# Mutating a nanobody against a YchJ family protein

The target was a YchJ family protein from Catenovulum sediminis, or possibly one domain of it.

Target sequence: MENCPCCSGLKFKDCCADKISRKNPAQTPLELMRARYSAYAVKDIDFLVFSQDSRTHSGNIRQEIVDFANAVKFIKLEIHNHQHDNETQGHVNFSAYYASNGQIHRLTENSQFIFKDGEWFYLSGDTDFSTLKINRNETCPCGSGKKFKRCCANK

Starting nanobody, numbered sequentially rather than by an antibody scheme: QVQLQESGGGLVQAGGSLRLSCAASGSEFIIVRMGWYRQAPGKLRELVAAIGIFGTTDYADSVKGRFTISRDNAKNTVYLQMNSLKAEDTAVYYCNAGEMPLFGTRDYWGQGTQVTVSS

Computed backbone of the complex, before any changes:
């Protein structure tokens, strides 16, 4: 069975699969954030467009999500904290790691989520970005067990 | 904060050519899409051409075969080669870039450059 990309420690079918298909929609901001991260990893573009509040859509959101998802390799997700702030609002603070152009990037975001019409939606986030320095002979942070030079350095 | 620097607009005779360029600076994230929109007096802003980071292009029907968009990813610069210009191409042309951190897209717009096609 395939582990969930969101790094929850669960299998995909027992974690994010039903959230993405909306058979069992996310019940918390954290569940939605994990589902959206996993949807990027499996390239479920329909879910990513649907699950973002339309107030923050760009005019080209679908193609932009496609291009971003194809430009990067998703490595891991770390949850720092999360809160159901009230009945309709919540936040998740997380770090996402992804490879692009032979480098590993760390994006840290405090994402805001809203609940409306019975479902949670991503609204916006405050983000910080950095590029990690990883020696070519170090173990790759993706968790493959391979050295960086034989793994994500080739992305 | 992304800033877009446009160049290449101006006055040209019908049948002539112009080349627009737009360089993005100050980006911290991936610029997934760059392109050009235009607005003539009394009309809505419309897409002219756009290009994704992997070279996928989108053109308005009115410019297909005459305009060519291209992109230099290393310089975050987009180019629009405009050939066989017509009076109907007269407009202010705006550069557009979509920067994507992860979950959201940030759109940036240039100040616009005038293209005037004389008969």
């Amino acid at each position: 069975m395939e582990n969930c990309p969101c790094c929850s420690g669960l299998k995909f079918k027992d974690c994010c699969a039903d959230k993405i298909s909306r058979k069992n929609p996310a019940q918390t901001p954290l569940e939605l954030m994990r589902a959206r991260y996993s949807a990027y990893a499996v390239k479920d573009i329909d879910f990513l467009v649907f699950s973002q509040d339309s107030r923050t859509h760009s005019g080209n959101i679908r193609q932009e999500i496609v291009d971003f998802a194809n430009a990067v390799k998703f490595i891991k997700l770390e949850i720092h904290n999360h809160q159901h702030d009230n009945e309709t609002q919540g936040h998740v603070n997380f770090s996402a790691y992804y490879a692009s152009n032979g480098q590993i990037h760390r994006l840290t975001e405090n994402s805001q989520f809203i609940f409306k019409d019975g479902e949670w939606f991503y609204l916006s986030g405050d983000t910080d970005f950095s590029t990690l320095k990883i020696n070519r002979n170090e173990t790759c942070p993706c968790g493959s067990g391979k050295k960086f030079k034989r793994c994500c350095a080739n992305k | 904060q992304v800033q877009l620097q446009e160049s290449g607009g101006g006055l040209v005779q019908a049948g002539g050519s112009l080349r627009l360029s737009c360089a993005a600076s100050g980006s911290e994230f991936i610029i997934v899409r760059m392109g050009w929109y235009r607005q003539a007096p009394g009309k809505l802003r419309e897409l002219v051409a756009a290009i994704g980071i992997f070279g996928t292009t989108d053109y308005a029907d009115s410019v297909k075969g005459r305009f060519t968009i291209s992109r230099d990813n290393a310089k975050n610069t987009v180019y629009l080669q405009m050939n066989s210009l017509k009076a109907e191409d007269t407009a202010v042309y705006y550069c557009n870039a979509g920067e994507m951190p992860l979950f959201g897209t940030r759109d940036y717009w240039g100040q616009g450059t005038q293209v005037t096609v004389s008969s």

All structures and binding effects here are model predictions, and experiments might show otherwise.

## Step 1: Gly98Ala/Leu102Gly

In the binder's CDR3, Gly98 grazed target Glu64, while Leu102 lay among target Tyr40, Phe68, Phe74, Phe94 and Leu107, its backbone hydrogen-bonded to Tyr40. The variant's predicted binding was far weaker than that of the incumbent, the starting design. Ala98 rested against Glu64, but Gly102 only skimmed the target, probably leaving a hydrophobic pocket empty.

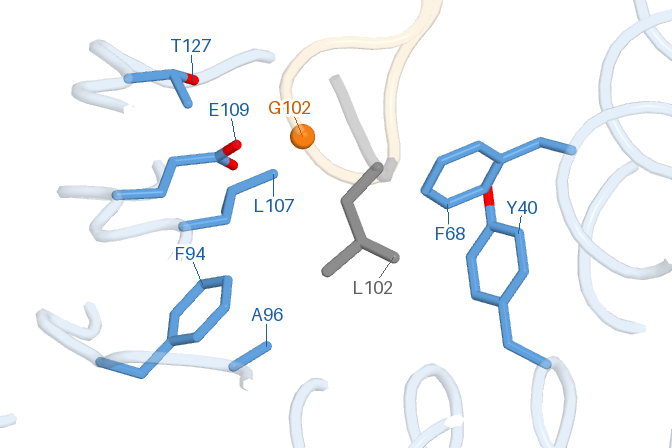
Leu102Gly is shown near target Tyr40, Phe68, Phe94 and Leu107, with the old side chain gray, the new orange and target residues blue. Each close-up shows one of several predicted models, with close polar atoms joined by dashes; the text follows the consensus of the predictions, so the two can differ.

## Step 2: Leu102Thr/Phe103Tyr

Beside pocket-filling Leu102, binder Phe103 contacted target Met33, Arg36, Tyr40, Phe94 and Tyr122. These mutations likely made the nanobody a much looser binder. It could not be placed reliably on the target. Both added hydroxyls, which are costly to bury without a partner, so either could have been responsible.

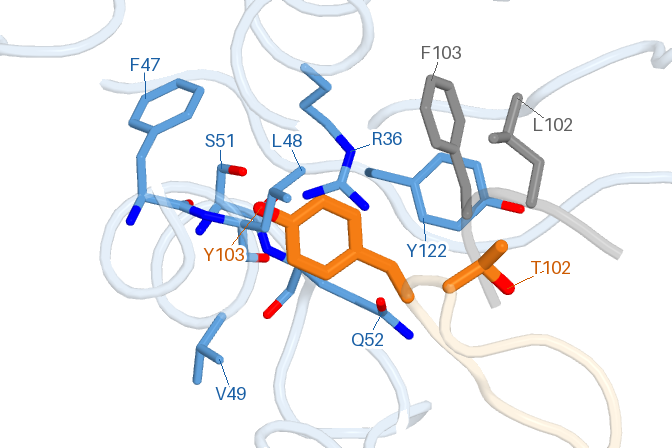
Leu102Thr/Phe103Tyr is overlaid on the earlier pose, with target Arg36, Gln52 and Tyr122.

## Step 3: Glu28Asp/Arg106Ser

Binder Glu28, in CDR1, brushed target Phe129, and Arg106, in CDR3, hydrogen-bonded to target Thr127. The pair was predicted to be detrimental to binding. Neither new residue kept a steady contact, suggesting that the shorter side chains lacked reach.

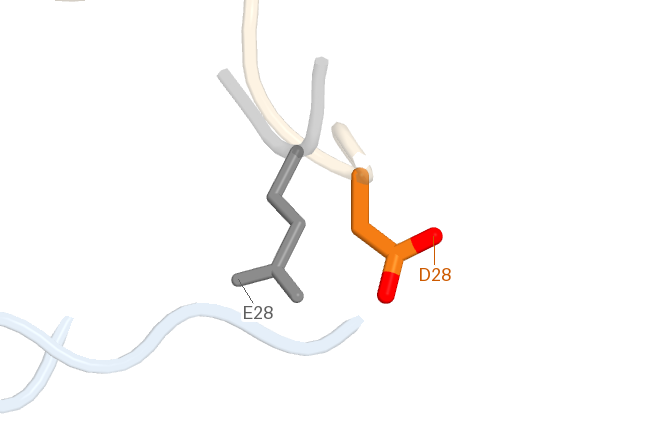
Glu28Asp is shown with no target residue close enough to draw.

## Step 4: Ile53His

Binder Ile53, in CDR2, leaned against target Asp67. Modelled binding of the histidine variant was far weaker than the incumbent's, and no dependable pose emerged. A flat, polar ring may have fitted poorly where an aliphatic side chain had served.

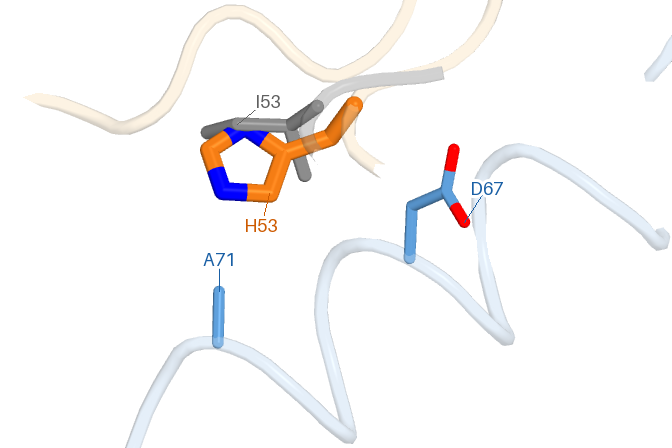
Ile53His is shown beside target Asp67 and Ala71.

## Step 5: Val32Arg

Binder Val32, in CDR1, nestled against target Glu64, Asp67 and Phe68. Arginine was expected to make a much looser binder, and its placement on the target was uncertain. Despite the nearby acids, the space was probably too tight for so long a side chain.

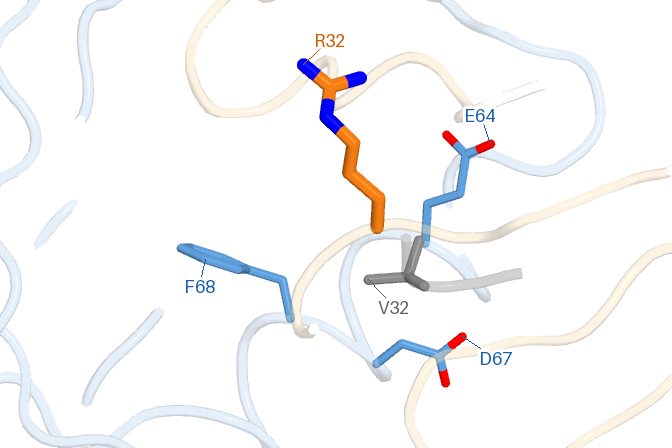
Val32Arg is shown with target Glu64, Asp67 and Phe68.

## Step 6: Gly104Asn/Asp107Leu

In the binder's CDR3, Gly104 lightly touched target Gln52 and Tyr122, while Asp107 sat near the like-charged target Glu64. The pair was predicted to benefit binding and entered the incumbent. Asn104 hydrogen-bonded to Gln52 and lay against Tyr122, whereas Leu107 made no lasting contact. The new bond, relief of repulsion, or both could explain the gain.

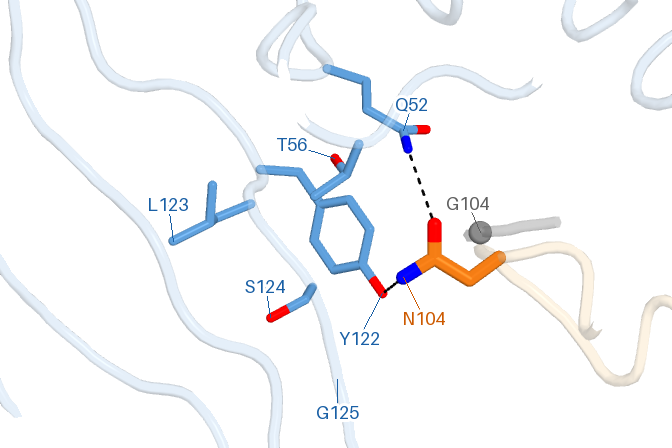
Gly104Asn is shown near target Gln52, Tyr122 and Gly125.

## Step 7: Arg33Ser/Thr105Ser

Binder Arg33, in CDR1, lay along target Asn60 and Glu64, and Thr105, in CDR3, hydrogen-bonded to Glu64. Computed binding was on par with the incumbent's, and the variant was not kept. Both serines hydrogen-bonded to Glu64, perhaps offsetting the lost packing.

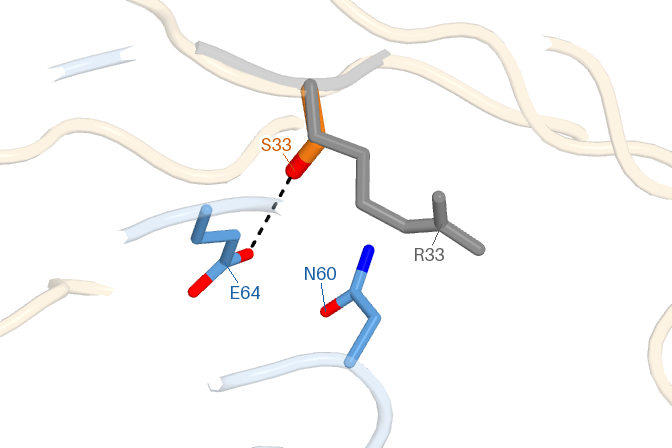
Arg33Ser is shown beside target Asn60 and Glu64.

## Step 8: Gly98Lys/Pro101Arg

Binder Gly98 had no steady contact, while Pro101 touched target Thr127 and made a backbone hydrogen bond to target Tyr98. The mutations likely made a tighter binder, which became the incumbent. Lys98 formed a salt bridge with target Glu64 and a hydrogen bond to target Ser58. Arg101 stayed against Thr127 without the backbone bond. Charge pairing plausibly helped, though neither mutation was tested alone.

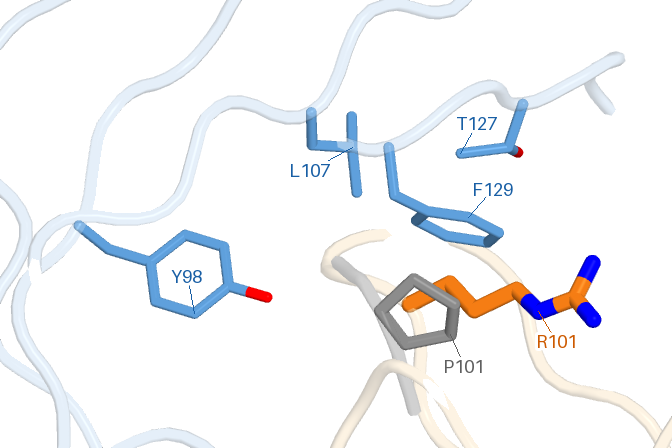
Pro101Arg is shown near target Tyr98, Thr127 and Phe129.

## Step 9: Phe54Ile/Phe103Tyr

Binder Phe54, in CDR2, covered target Asp67, Asn70 and Ala71, while Phe103 filled its pocket, which now included target Tyr37. The pair was predicted to be highly detrimental, and gave no trustworthy pose. Tyr103 again came under suspicion, but losing the ring at binder position 54 might also have mattered.

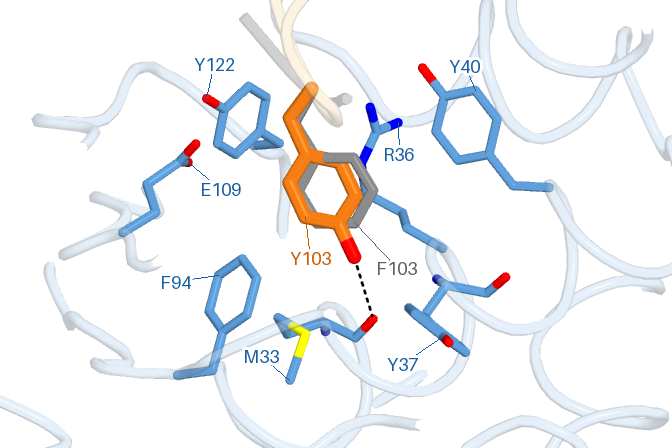
Phe103Tyr is shown among target Met33, Arg36, Tyr37, Tyr40 and Phe94.

## Step 10: Gly52Lys/Leu102Met

Binder Gly52, in CDR2, just reached target Asp67, and Leu102 occupied its aromatic pocket. Predicted binding fell far below the incumbent's, with no convincing pose. Lysine may have lacked room, or flexible methionine may have matched the pocket less well than branched leucine.

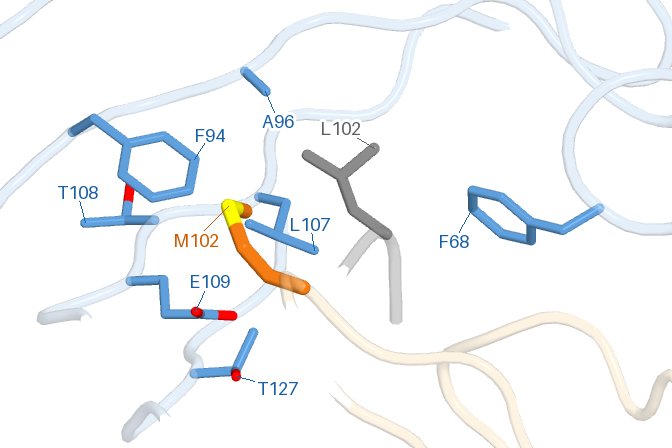
Leu102Met is overlaid on the earlier pose, near target Phe68, Phe94 and Leu107.

## Step 11: Arg33Pro/Lys98Arg

Binder Arg33 now hydrogen-bonded to target Asn60, while Lys98 engaged target Ser58 and Glu64. The mutations likely made a much looser binder, whose position remained unresolved. Arginine preserved the charge at 98, and serine had been tolerated at 33 in step 7, so backbone distortion by proline was a plausible but unproven cause.

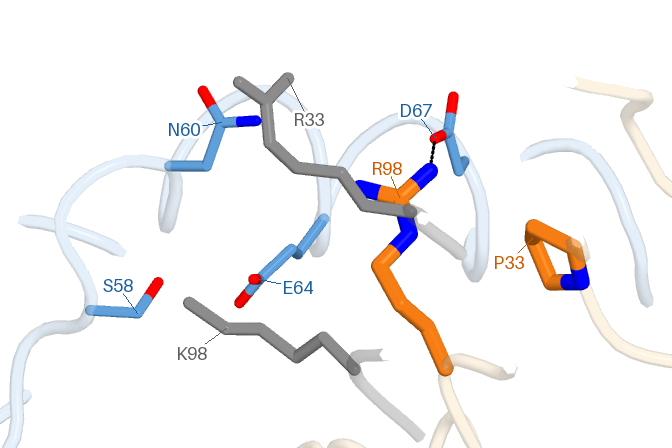
Arg33Pro/Lys98Arg is shown with target Ser58, Asn60, Glu64 and Asp67.

## Step 12: Ile30Val

Binder Ile30, in CDR1, contacted target Phe68 and Val72. Valine was predicted to benefit binding and was carried forward. It retained only Phe68, but neighbouring binder Phe29 gained contacts with target Phe68, Val72 and Phe74. Trimming one side chain apparently let the next settle onto this hydrophobic patch.

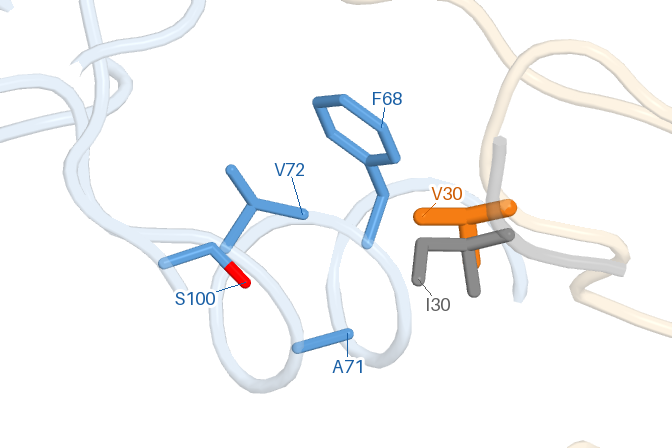
Ile30Val is shown near target Phe68, Ala71 and Val72.

## Step 13: Val32Ile/Asn104Gly

Binder Val32 touched target Glu64 and Phe68, while Asn104 now hydrogen-bonded to target Thr127 and the Gly125 backbone. Modelled binding was far weaker than the incumbent's. Ile32 kept valine's contacts, but Gly104 lost the hydrogen bonds. That loss was the likelier cause, although crowding by isoleucine could not be excluded.

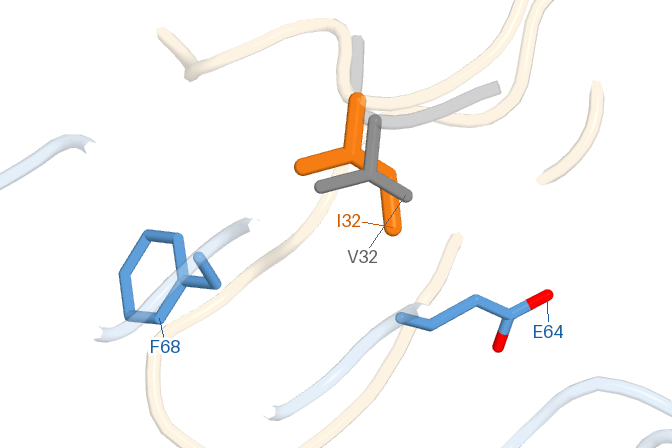
Val32Ile is shown beside target Glu64 and Phe68.

## Step 14: Phe29Ile/Ile53Leu

Binder Phe29 spread across target Phe68, Val72, Phe74, Tyr98, Leu107 and Phe129, and Ile53 rested on target Asp67. The pair likely made a tighter binder, which replaced the incumbent. Ile29 gave up Phe74 and Leu107, but backbone hydrogen bonds appeared from binder Leu53 to Asp67 and from binder Glu28 to Tyr98. Both loops may have seated better.

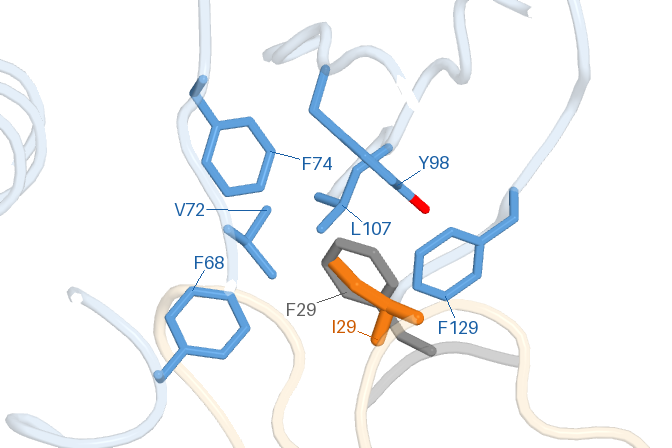
Phe29Ile is shown among target Phe68, Val72, Tyr98 and Phe129.

## Step 15: Phe54Trp/Phe103Ser

Binder Phe54 lay on target Asp67 and Asn70, and Phe103 remained in its pocket. The pair was predicted to harm binding greatly. Trp54 kept only Asp67. Ser103 hydrogen-bonded to target Arg36 but lost target Met33, Tyr37, Tyr40 and Phe94, and the polar bond probably could not replace a buried ring.

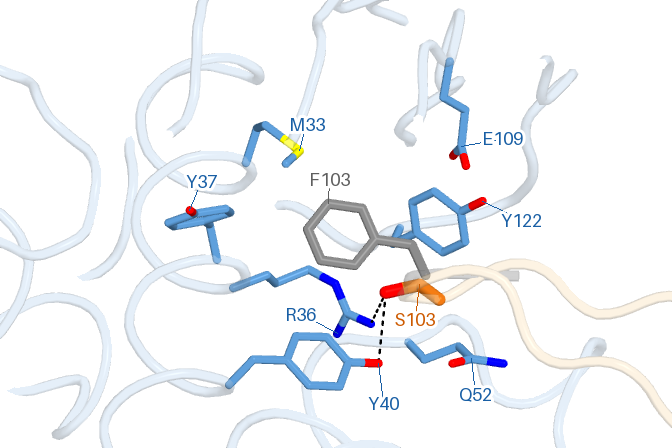
Phe103Ser is shown with target Met33, Arg36, Tyr40 and Tyr122.

## Step 16: Val30Pro/Phe103Asn

Binder Val30 touched target Phe68 and Val72, and Phe103 held the same pocket. Computed binding was far weaker than the incumbent's. Asn103, like serine, bonded to target Arg36 while abandoning most of the pocket. Pro30 kept its predecessor's contacts, but binder Ile29 slipped off Phe68 and Val72, so both loops may have suffered.

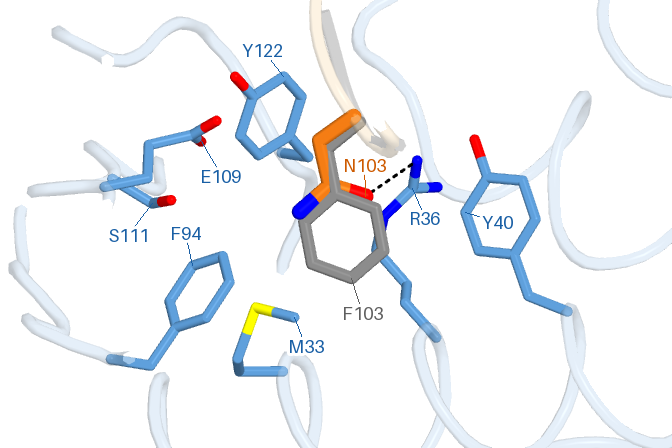
Phe103Asn is shown with target Arg36, Tyr40, Phe94 and Tyr122.

## Step 17: Asp58Tyr

Binder Asp58, in CDR2, hydrogen-bonded to target Asn60. Tyrosine likely made a looser binder. It found no stable contact, suggesting that the short carboxylate's hydrogen bond had been useful.

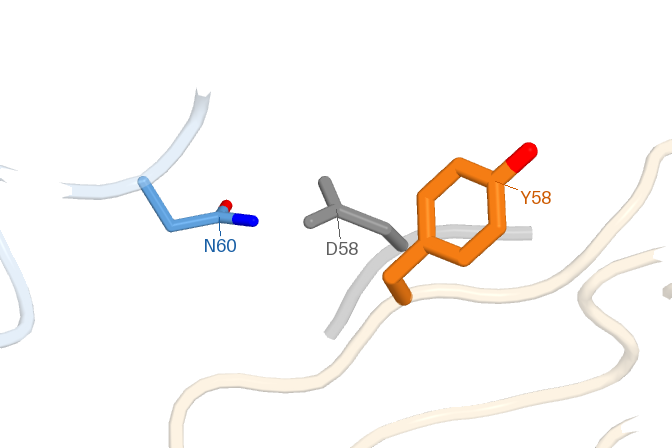
Asp58Tyr is shown near target Asn60.

## Step 18: Ile29Thr/Thr56Ser

Binder Ile29 contacted target Phe68, Val72, Tyr98 and Phe129, while Thr56, in CDR2, met target Gln63. The pair was predicted to be detrimental. Thr29 hydrogen-bonded to Tyr98 but lost Phe68 and Val72, and Ser56 scarcely reached Gln63. Reduced nonpolar contact probably outweighed the new bond.

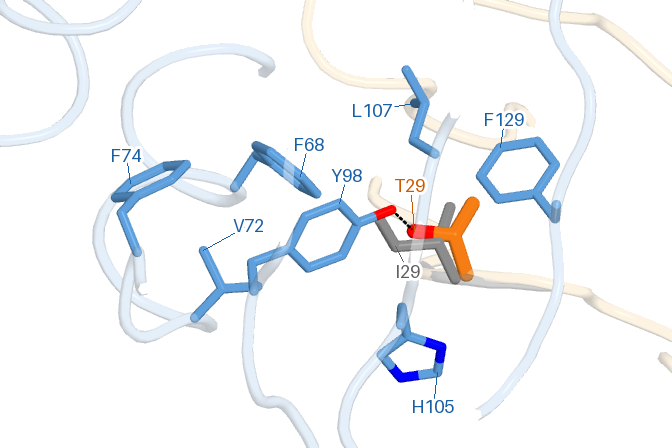
Ile29Thr is shown among target Phe68, Val72, Tyr98 and Phe129.

## What the predictions favored

The best design, from step 14, carried Phe29Ile/Ile30Val/Ile53Leu/Gly98Lys/Pro101Arg/Gly104Asn/Asp107Leu. Its interface was modelled with confidence, and its predicted binding was far stronger than the starting design's.

Final sequence: QVQLQESGGGLVQAGGSLRLSCAASGSEIVIVRMGWYRQAPGKLRELVAAIGLFGTTDYADSVKGRFTISRDNAKNTVYLQMNSLKAEDTAVYYCNAKEMRLFNTRLYWGQGTQVTVSS

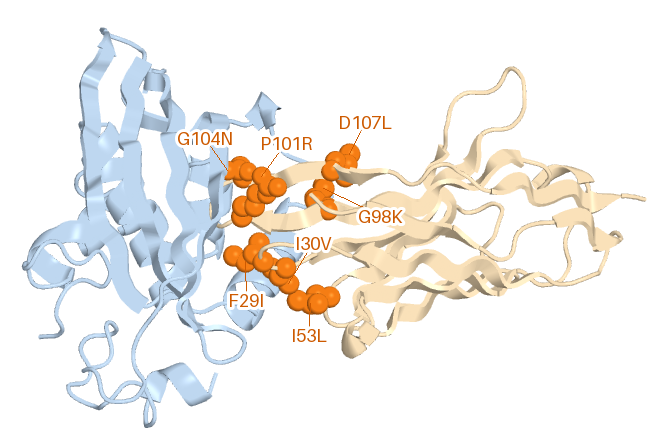
The final complex shows the target in pale blue, the binder in pale orange and the mutated side chains as orange spheres.

The predictions favored a hydrophobic core of binder Leu102, among target Tyr40, Phe68, Phe74 and Phe94, and binder Phe103, between target Met33, Arg36, Tyr37 and Tyr122. Every variant altering either fared far worse, although each carried a second mutation. Compact aliphatic residues suited binder positions 29, 30 and 32 around target Phe68, and position 53 against target Asp67.

Around this core, the models favored lysine at binder position 98 opposite target Glu64, no acid at binder position 107, Asn104 bonding to target Glu109, Tyr122 and Thr127, and Asp58 bonding to target Asn60. They argued against arginine at binder position 32, histidine at 53, proline in CDR1, and trading buried hydrophobic side chains for small polar ones, even when a hydrogen bond was gained.